The target was small ribosomal subunit protein bS16 from Yersinia pseudotuberculosis serotype I.

Target sequence: MVTIRLARGGAKKRPFYQVVVTDSRNARDGRFIERVGFFNPIASGQAEALRLDLDRIEHWIGLGATVSDRVSVLIKDAKKAA

Starting antibody Fv, numbered sequentially along each chain: VH: EVQLVQSGAEVKKPGSSVKVSCKASGGSFSLVPISWVRQAPGQGLEWMGAILPGMGETNYAQKFQGRVTITADESTSTAYMELSSLRSEDTAVYYCARGIIGRPNILYWGQGTLVTVSS VL: NFMLTQPHSVSESPGKTVTISCTRSSGNIGSDYVQWYQQRPGSAPTTVIYEHNKRPSGVPDRFSGSIDSSSNSASLTISGLKTEDEADYYCQSFDGDTLELIFGGGTKLTVL

Structure prediction before any mutation:
């Protein structure tokens, strides 16, 4: 099952999330097929809080990938800004 | 429309704990930080900490580290702030507050909860 | 953490313009966005400016925000003062090193 989801990165007290495409058959800690964006839950300064490659995300959805509830919220937010 | 509705006023004795709730409606609950801010009588605003409800990430002001616990329940869209070892100087109005995705700001404020600590 | 210093009080007549300052003690004022909150007596705060100069829906355009790197400060400017603008005003920024929200001490605005 191919899923688009958040993967926690960053430091222990500085969370940062990658938006990744994963396959549950190969998914182990940190493994993924493709990075399609990022989410910084508390972006400082004028740094980007959210970046999504919507073309790549739509490609994977068209191939039958599922989208986690968290990533669905981020997609909606990114589309409002466009 | 985003709304934050807090639990009612509390009177507590020194040494006890208080837990204030903040029910959110409108907008996303899971990926927008909820902050807790207090205001002692006649004083300014003081940030206590925040939670990212869907991910459980918390951060606390150094002054409150060890005494404050902030939690969230996604199923009820409710955040909680618990302050332990209460003292008279903890008498204040406690606000929950919500910003926008990914930004350390506040756009929406709860109505406030008065916590009075007296013997 | 850095501090944000505001004047304790300011006053001005109806119809006039007032500016409330917010000076950052260390680091650069432009390093993180500045917000402004209005608090009328007995009420919860409301947000009047976010991200230096943006207004939430419903906030009149006579409220404006700016920053000045040379004085290391932010300013809230209220033109066309009305008696309902009488309130306490707080600036707020973010300490990117400690991940904490930092509030200014507040300014009481009197409209006479």
């Amino acid at each position: 099952m191919v899923t688009i989801r958040l993967a926690r990165g960053g430091a222990k007290k500085r969370p940062f999330y990658q938006v990744v495409v994963t396959d549950s058959r190969n998914a182990r800690d940190g493994r993924f097929i493709e990075r399609v964006g990022f989410f910084n839950p508390i972006a400082s300064g004028q740094a980007e809080a959210l970046r999504l490659d919507l073309d790549r995300i739509e490609h994977w959805i068209g191939l039958g990938a599922t989208v986690s509830d968290r990533v669905s919220v981020l997609i909606k937010d990114a589309k409002k800004a466009a | 429309e985003v709304q934050l509705v807090q639990s009612g006023a509390e009177v507590k004795k020194p040494g006890s704990s208080v837990k204030v709730s903040c029910k959110a409606s409108g907008g996303s609950f899971s990926l927008v930080p909820i902050s807790w801010v207090r205001q002692a009588p006649g004083q300014g605003l003081e940030w206590m900490g925040a939670i990212l409800p869907g991910m459980g990430e918390t951060n606390y002001a150094q002054k409150f580290q060890g005494r404050v616990t902030i939690t969230a329940d996604e199923s009820t869209s409710t955040a909680y702030m618990e302050l332990s070892s209460l003292r008279s100087e903890d008498t204040a109005v406690y606000y929950c507050a919500r910003g926008i995705i990914g930004r350390p700001n506040i756009l929406y404020w709860g109505q406030g909860t008065l916590v009075t600590v007296s013997s | 953490n850095f501090m944000l210093t505001q004047p304790h009080s300011v006053s001005e007549s109806p119809g006039k313009t007032v500016t409330i300052s917010c000076t950052r003690s260390s680091g650069n004022i432009g390093s993180d966005y500045v917000q402004w909150y209005q608090q009328r007596p007995g009420s919860a705060p409301t947000t009047v400016i976010y991200e230096h100069n943006k207004r939430p829906s419903g906030v009149p355009d006579r409220f404006s925000g700016s920053i000045d790197s040379s004085s290391n400060s932010a300013s809230l400017t209220i033109s066309g003062l009305k008696t309902e603008d009488e309130a306490d005003y707080y600036c707020q920024s973010f300490d990117g090193d400690t991940l904490e929200l930092i509030f200014g001490g507040g300014t009481k605005l009197t409209v006479l």

All structures here were computer models, and the effects on binding were predicted from them, not measured.

The first design carried VL D32N and scored about level with the starting antibody. The aspartate had hydrogen-bonded to the backbone of target G45, whereas the asparagine only grazed S44 and G45. New hydrogen bonds elsewhere may have offset this and some lost packing. The starting antibody remained the working design.

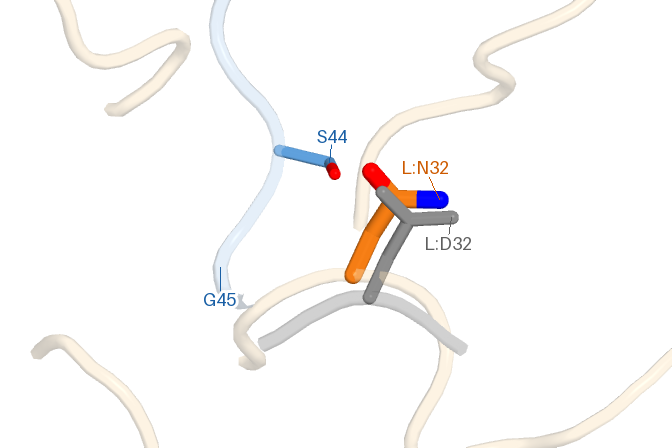
VL D32N is shown beside target S44 and G45, with the old side chain in gray, the new one in orange and target residues in blue. Throughout, dashed lines are the polar contacts of just the one model drawn; the text goes by what most predictions agree on, which may be fewer bonds.

VL Y33W and VL G96N together outperformed the working design in silico. The tryptophan lay against target G45 and Q46, as the tyrosine had. The asparagine kept the glycine's backbone hydrogen bond to target R14, added one through its side chain and packed against S44, although VL D97 lost its bond to R14. Either the broader ring or the new polar side chain could have helped, and both mutations were carried forward.

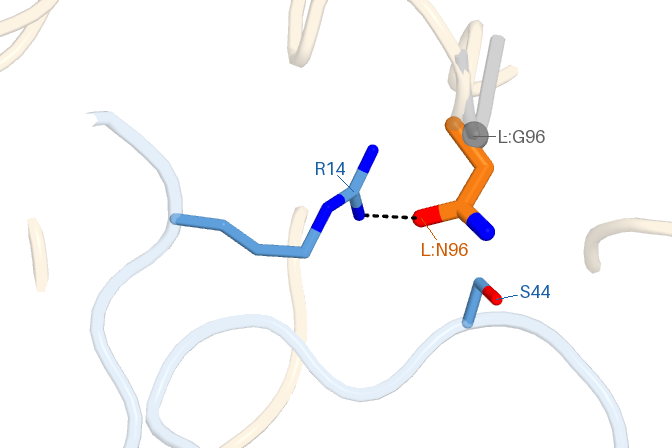
VL G96N is shown with target R14 and S44.

With VH P33L, the design came out behind in the prediction. The proline had hardly reached target P41, and the leucine packed against I42. Among other shifts, however, VH G102 lost its backbone hydrogen bond with target A43, and VH I101 left target F39. Disturbing CDR-H3 may have cost more than the new contact was worth, and the mutation was not kept.

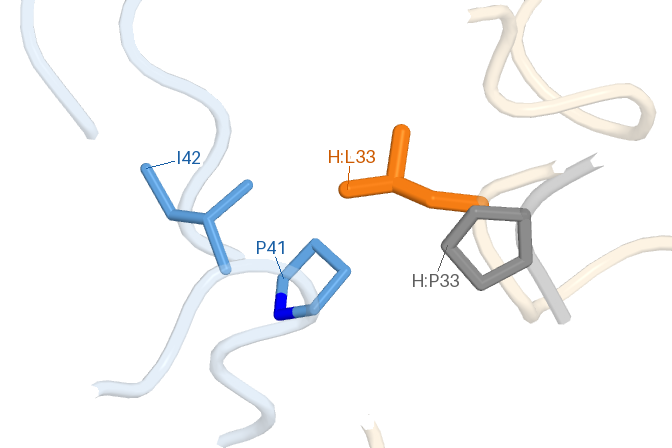
VH P33L is shown with target P41 and I42.

VL D32L scored below the working design. In the working model, this CDR-L1 aspartate only brushed target S44 and G45. The leucine packed against S44, while VH P104 moved from target I42 to S44. A small polar serine is probably a poor substitute for isoleucine as a packing partner.

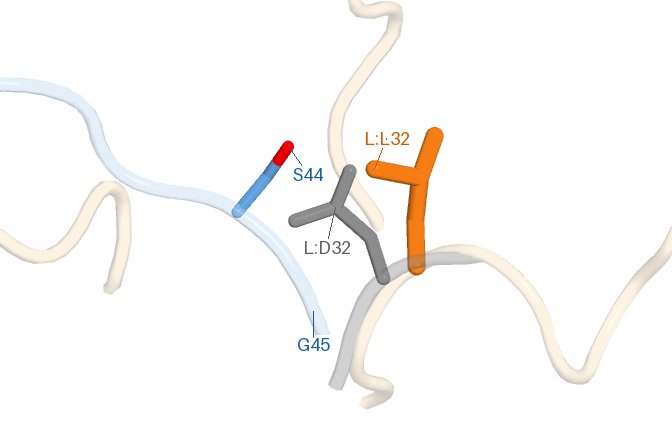
VL D32L is shown with target S44 and G45.

VL D32N was tried again, now alongside VL W33 and N96, and its predicted effect was negative. The asparagine turned a marginal contact into a hydrogen bond with target S44, but VH M55 came away from target R70 and VH P104 from target I42. The lost packing may have outweighed the local gain.

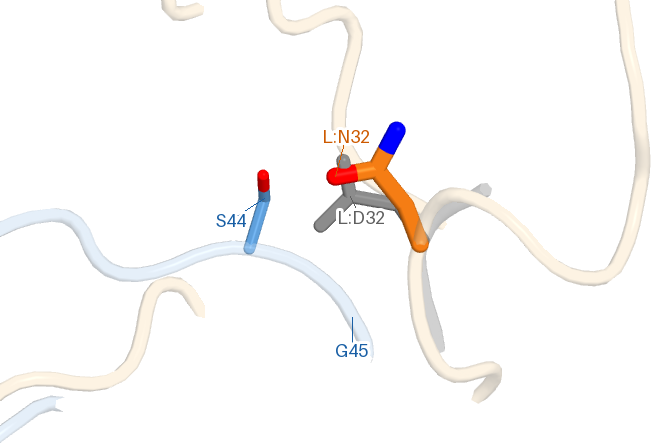
VL D32N is shown next to target S44 and G45.

The design with VH I101R was predicted to bind better. At this CDR-H3 position, isoleucine had rested against target F39 and D77. Arginine kept both contacts, reached V73 on the same helix as D77, and formed a salt bridge with D77. Its long nonpolar stem and charged tip seemed well suited to a hydrophobic patch with an acidic edge. This became the working design.

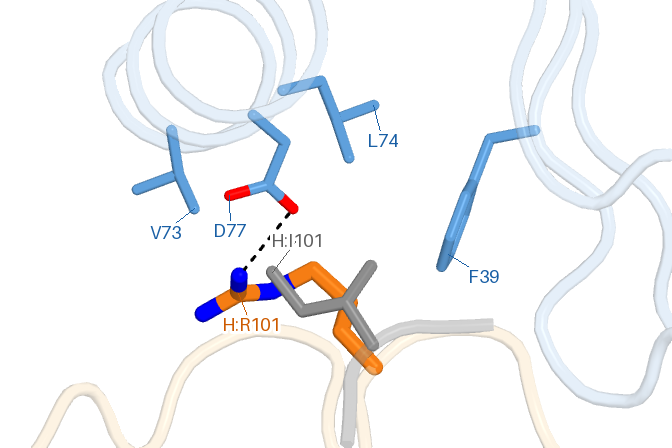
VH I101R is shown with target F39, V73, L74 and D77.

VH L31R underperformed by a wide margin in silico. The CDR-H1 leucine had nestled among target L6, F39, R70 and L74. With arginine there, the complex could not be modelled reliably, so its contacts could not be interpreted. A charged group was probably hard to accommodate in such a nonpolar site.

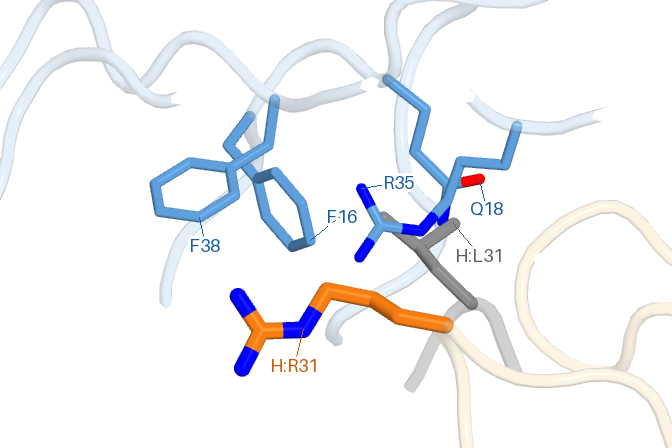
VH L31R is shown with target F16, Q18, R35 and F38, with the old binder laid onto the new pose.

VL H52N, in CDR-L2, came out behind in the prediction. Neither histidine nor asparagine made a consistent contact with the target. Packing was lost elsewhere, including VH L52 against target Y17 and VL F94 against target I42, but the contacts did not reveal how the mutation caused this.

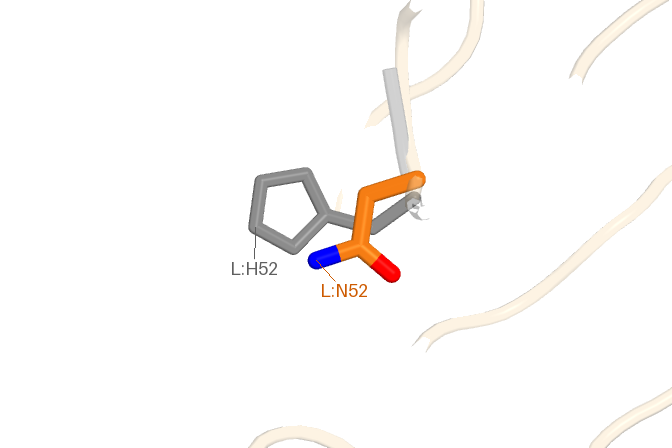
VL H52N is shown with no target residue close enough to draw.

Combining VL D32N with VL N96D gave a design predicted to bind worse. VL residue 32 hydrogen-bonded to target S44 before and after. At VL 96, the backbone bond to target R14 survived and the side-chain hydrogen bond became a salt bridge, while VH M55 traded target R70 for L6. The new charge pair was not enough to carry the design, though N96D could not be blamed alone, since D32N had already scored poorly without it.

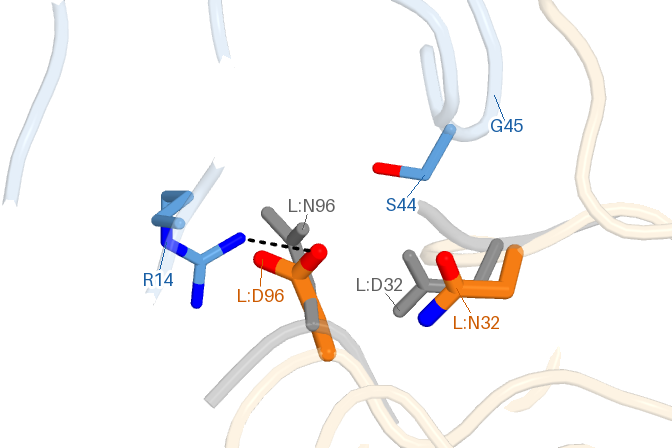
VL N96D and VL D32N are shown with target R14, S44 and G45.

VH G54W scored far below the working design. The CDR-H2 glycine had only skimmed target R70, whereas the tryptophan packed against L6, Y17, F39, R70, V73 and L74 and hydrogen-bonded with R70. Much of that surface had belonged to VH L31, which lost target L6 and R70 and shifted toward V73 and D77. The bulky ring apparently competed with the leucine for the same site, so its extensive contacts came at the price of a rearranged interface.

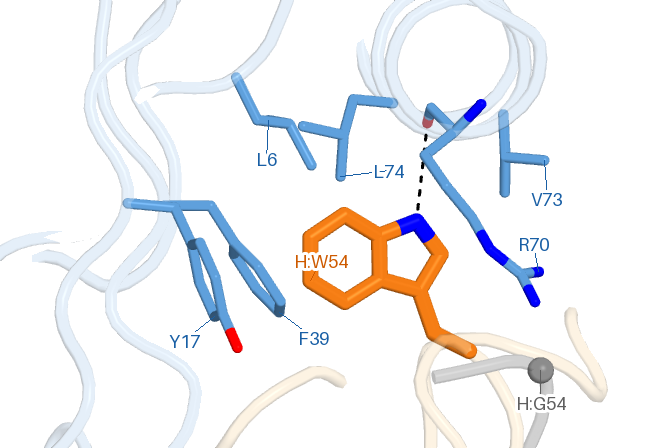
VH G54W is shown with target L6, Y17, F39, R70, V73 and L74, with the old binder laid onto the new pose.

The predicted effect of VH L31E was strongly negative. The leucine's packing against target L6, F39, R70 and L74 gave way to a model with no trustworthy binding orientation. Both positive and negative side chains had now fared badly here, which pointed to a need for hydrophobic character.

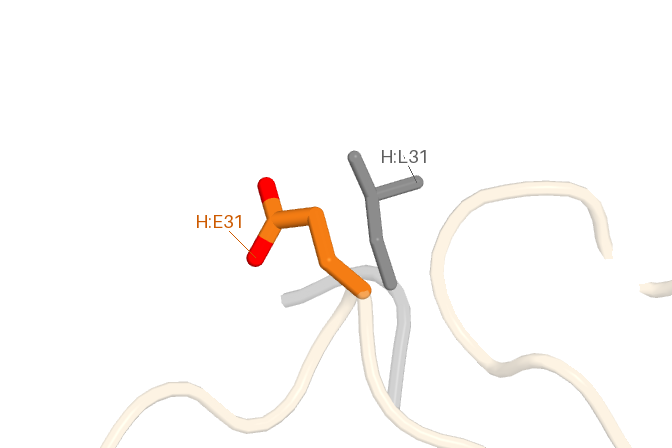
VH L31E is shown with the old binder laid onto the new pose and no target residue near enough to draw.

A design pairing VH E57Q with VL W33H underperformed in silico. The glutamate had formed a salt bridge with target R8 and a hydrogen bond to Y17, and packed against both and P15. Glutamine retained only the P15 contact. The histidine gained a hydrogen bond to the backbone of target G45 but lacked the tryptophan's contact with Q46. Losing the charge pair was a plausible cause, although the smaller ring may also have contributed.

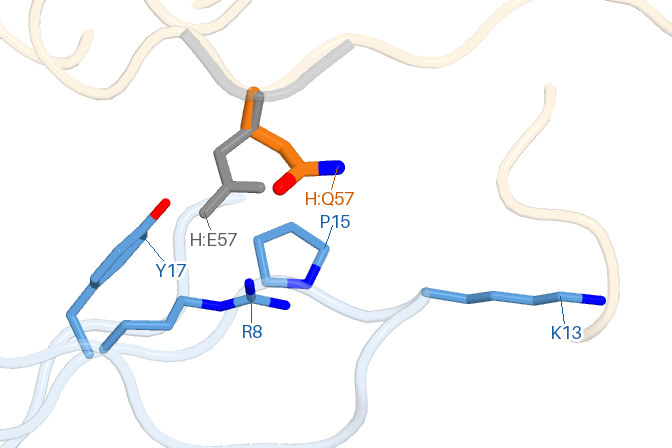
VH E57Q is shown with target R8, K13, P15 and Y17.

VH R101M left the prediction essentially unchanged. Methionine still packed against target F39 and D77, without the arginine's salt bridge or its contact with V73. That a neutral residue did about as well suggested that length and packing mattered more here than charge. The working design kept arginine.

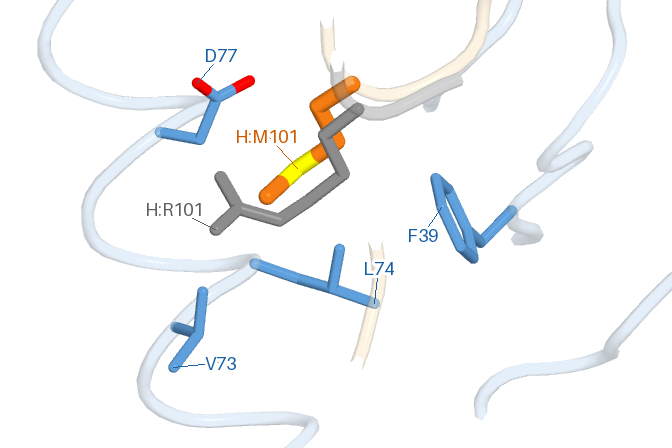
VH R101M is shown with target F39, V73, L74 and D77.

With VL N96Y, the antibody was predicted to bind worse. Tyrosine kept the backbone hydrogen bond to target R14, packed against R14, I42 and S44, and bonded to the backbones of the latter two. However, the asparagine's side-chain bond to R14 disappeared, and VH E57 lost its packing against target P15 and Y17. Making room for the ring may have loosened the fit across the interface.

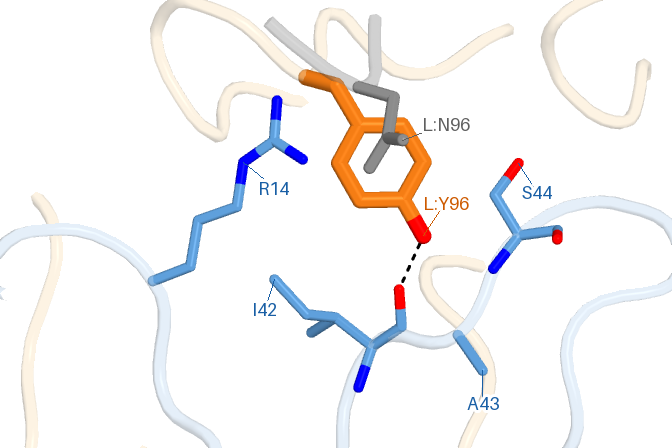
VL N96Y is shown with target R14, I42, A43 and S44.

VH L31E together with VL S31T came out far behind in the prediction. The glutamate formed a salt bridge with target R70 and still touched F39, but gave up the leucine's packing against L6, R70 and L74. The threonine, like the serine before it, made only glancing contact with target S44 and G45. Given its earlier result alone, VH L31E was the likely cause, and a salt bridge did not appear to replace the hydrophobic fit.

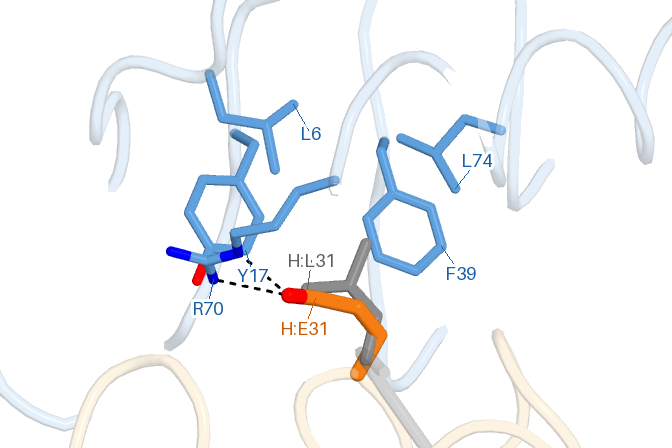
VH L31E is shown with target L6, Y17, F39, R70 and L74.

VH R101A scored far below the working design. Where arginine had spanned target F39, V73 and D77, alanine scarcely reached F39. This fitted the other variants: long arginine and methionine did best, shorter isoleucine did less well, and a lone methyl group probably left the patch uncovered.

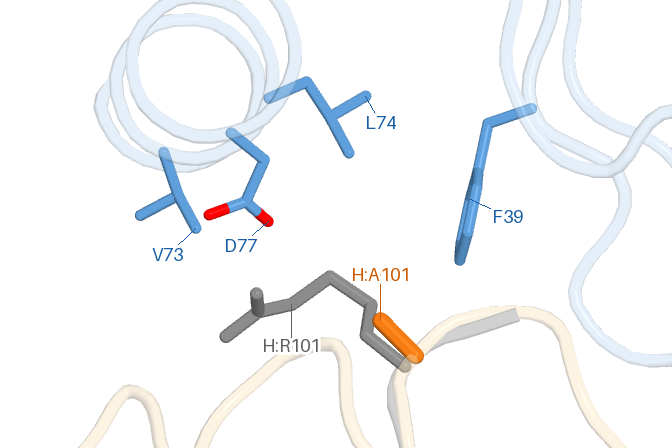
VH R101A is shown with target F39, V73, L74 and D77.

VH P33L was retried, now with VH R101 in place, and outperformed the working design in silico. Leucine again replaced a faint contact with target P41 by packing against I42. This time VH G102 kept its bond with target A43 and VH residue 101 stayed on target F39, and only the contact between VH P104 and target S44 was lost. The arginine may have let CDR-H3 tolerate the larger neighbor. The mutation was carried forward.

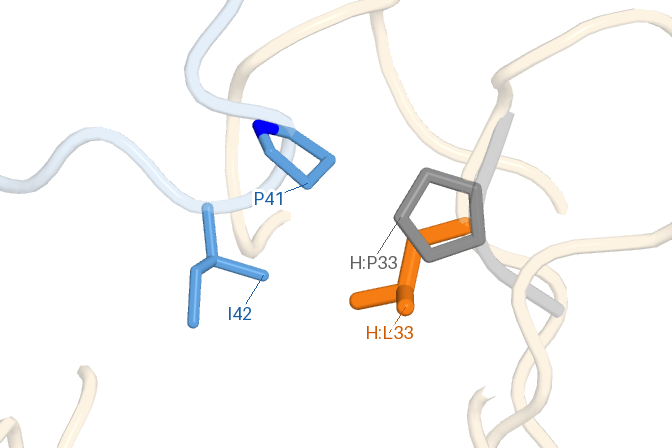
VH P33L is shown beside target P41 and I42.

VH R103K made no appreciable difference to the prediction. The arginine had hydrogen-bonded to the backbones of target A43, G45 and A47, while lysine only brushed that loop, and VH L33 lost its packing against target I42. The contacts did not explain why these losses cost so little. Arginine was retained.

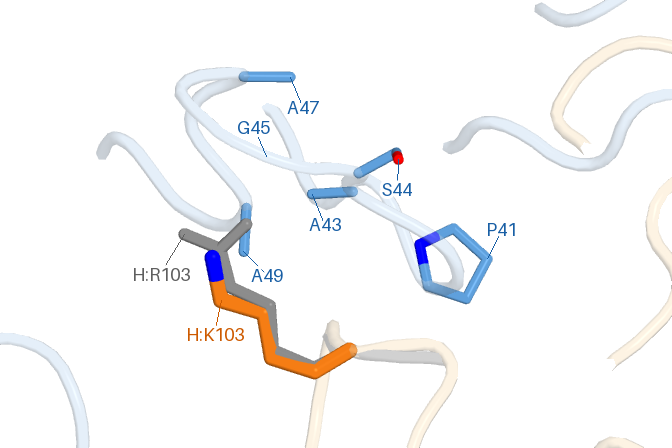
VH R103K is shown with target P41, A43, S44, G45, A47 and A49.

The best design overall combined VH P33L and I101R with VL Y33W and G96N. It was predicted to bind far better than the starting antibody, and its interface was modelled with confidence.

Final sequence: VH: EVQLVQSGAEVKKPGSSVKVSCKASGGSFSLVLISWVRQAPGQGLEWMGAILPGMGETNYAQKFQGRVTITADESTSTAYMELSSLRSEDTAVYYCARGIRGRPNILYWGQGTLVTVSS VL: NFMLTQPHSVSESPGKTVTISCTRSSGNIGSDWVQWYQQRPGSAPTTVIYEHNKRPSGVPDRFSGSIDSSSNSASLTISGLKTEDEADYYCQSFDNDTLELIFGGGTKLTVL

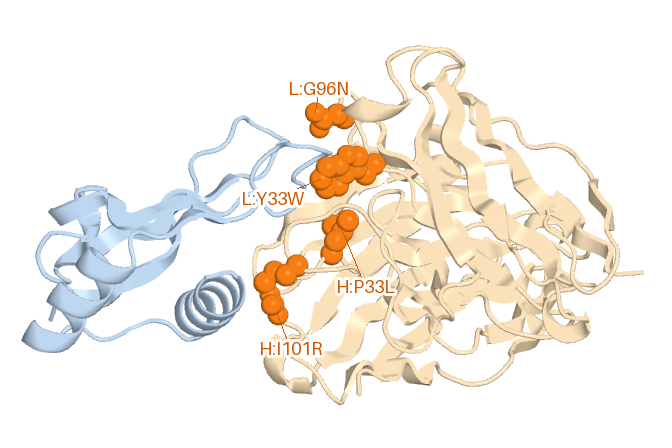
The whole final complex is shown with the target in pale blue, the binder in pale orange and the side chains that differ from the start as orange spheres.

Against this target, the predictions favored covering the nonpolar patch around target L6, F39, V73 and L74 with leucine at VH 31 and a long side chain, arginine or methionine, at VH 101. Leucine at VH 33 added packing against target I42, but helped only once VH R101 was present. Around that core, the favored design paired VH E57 with target R8 and Y17, and framework VH E74 with target R70. It held the loop from target I42 to A47 through CDR-H3 and VL contacts, many of them hydrogen bonds. Tryptophan at VL 33, against target G45 and Q46, and asparagine at VL 96, bonded to target R14, were favored as a pair.

The predictions weighed most heavily against a charge at VH 31, a very short side chain at VH 101 and a bulky ring in place of VH G54. They also favored leaving VL D32 and H52 alone and avoiding tyrosine at VL 96. Extra contacts or a new salt bridge often brought no predicted benefit when established packing was lost along the way.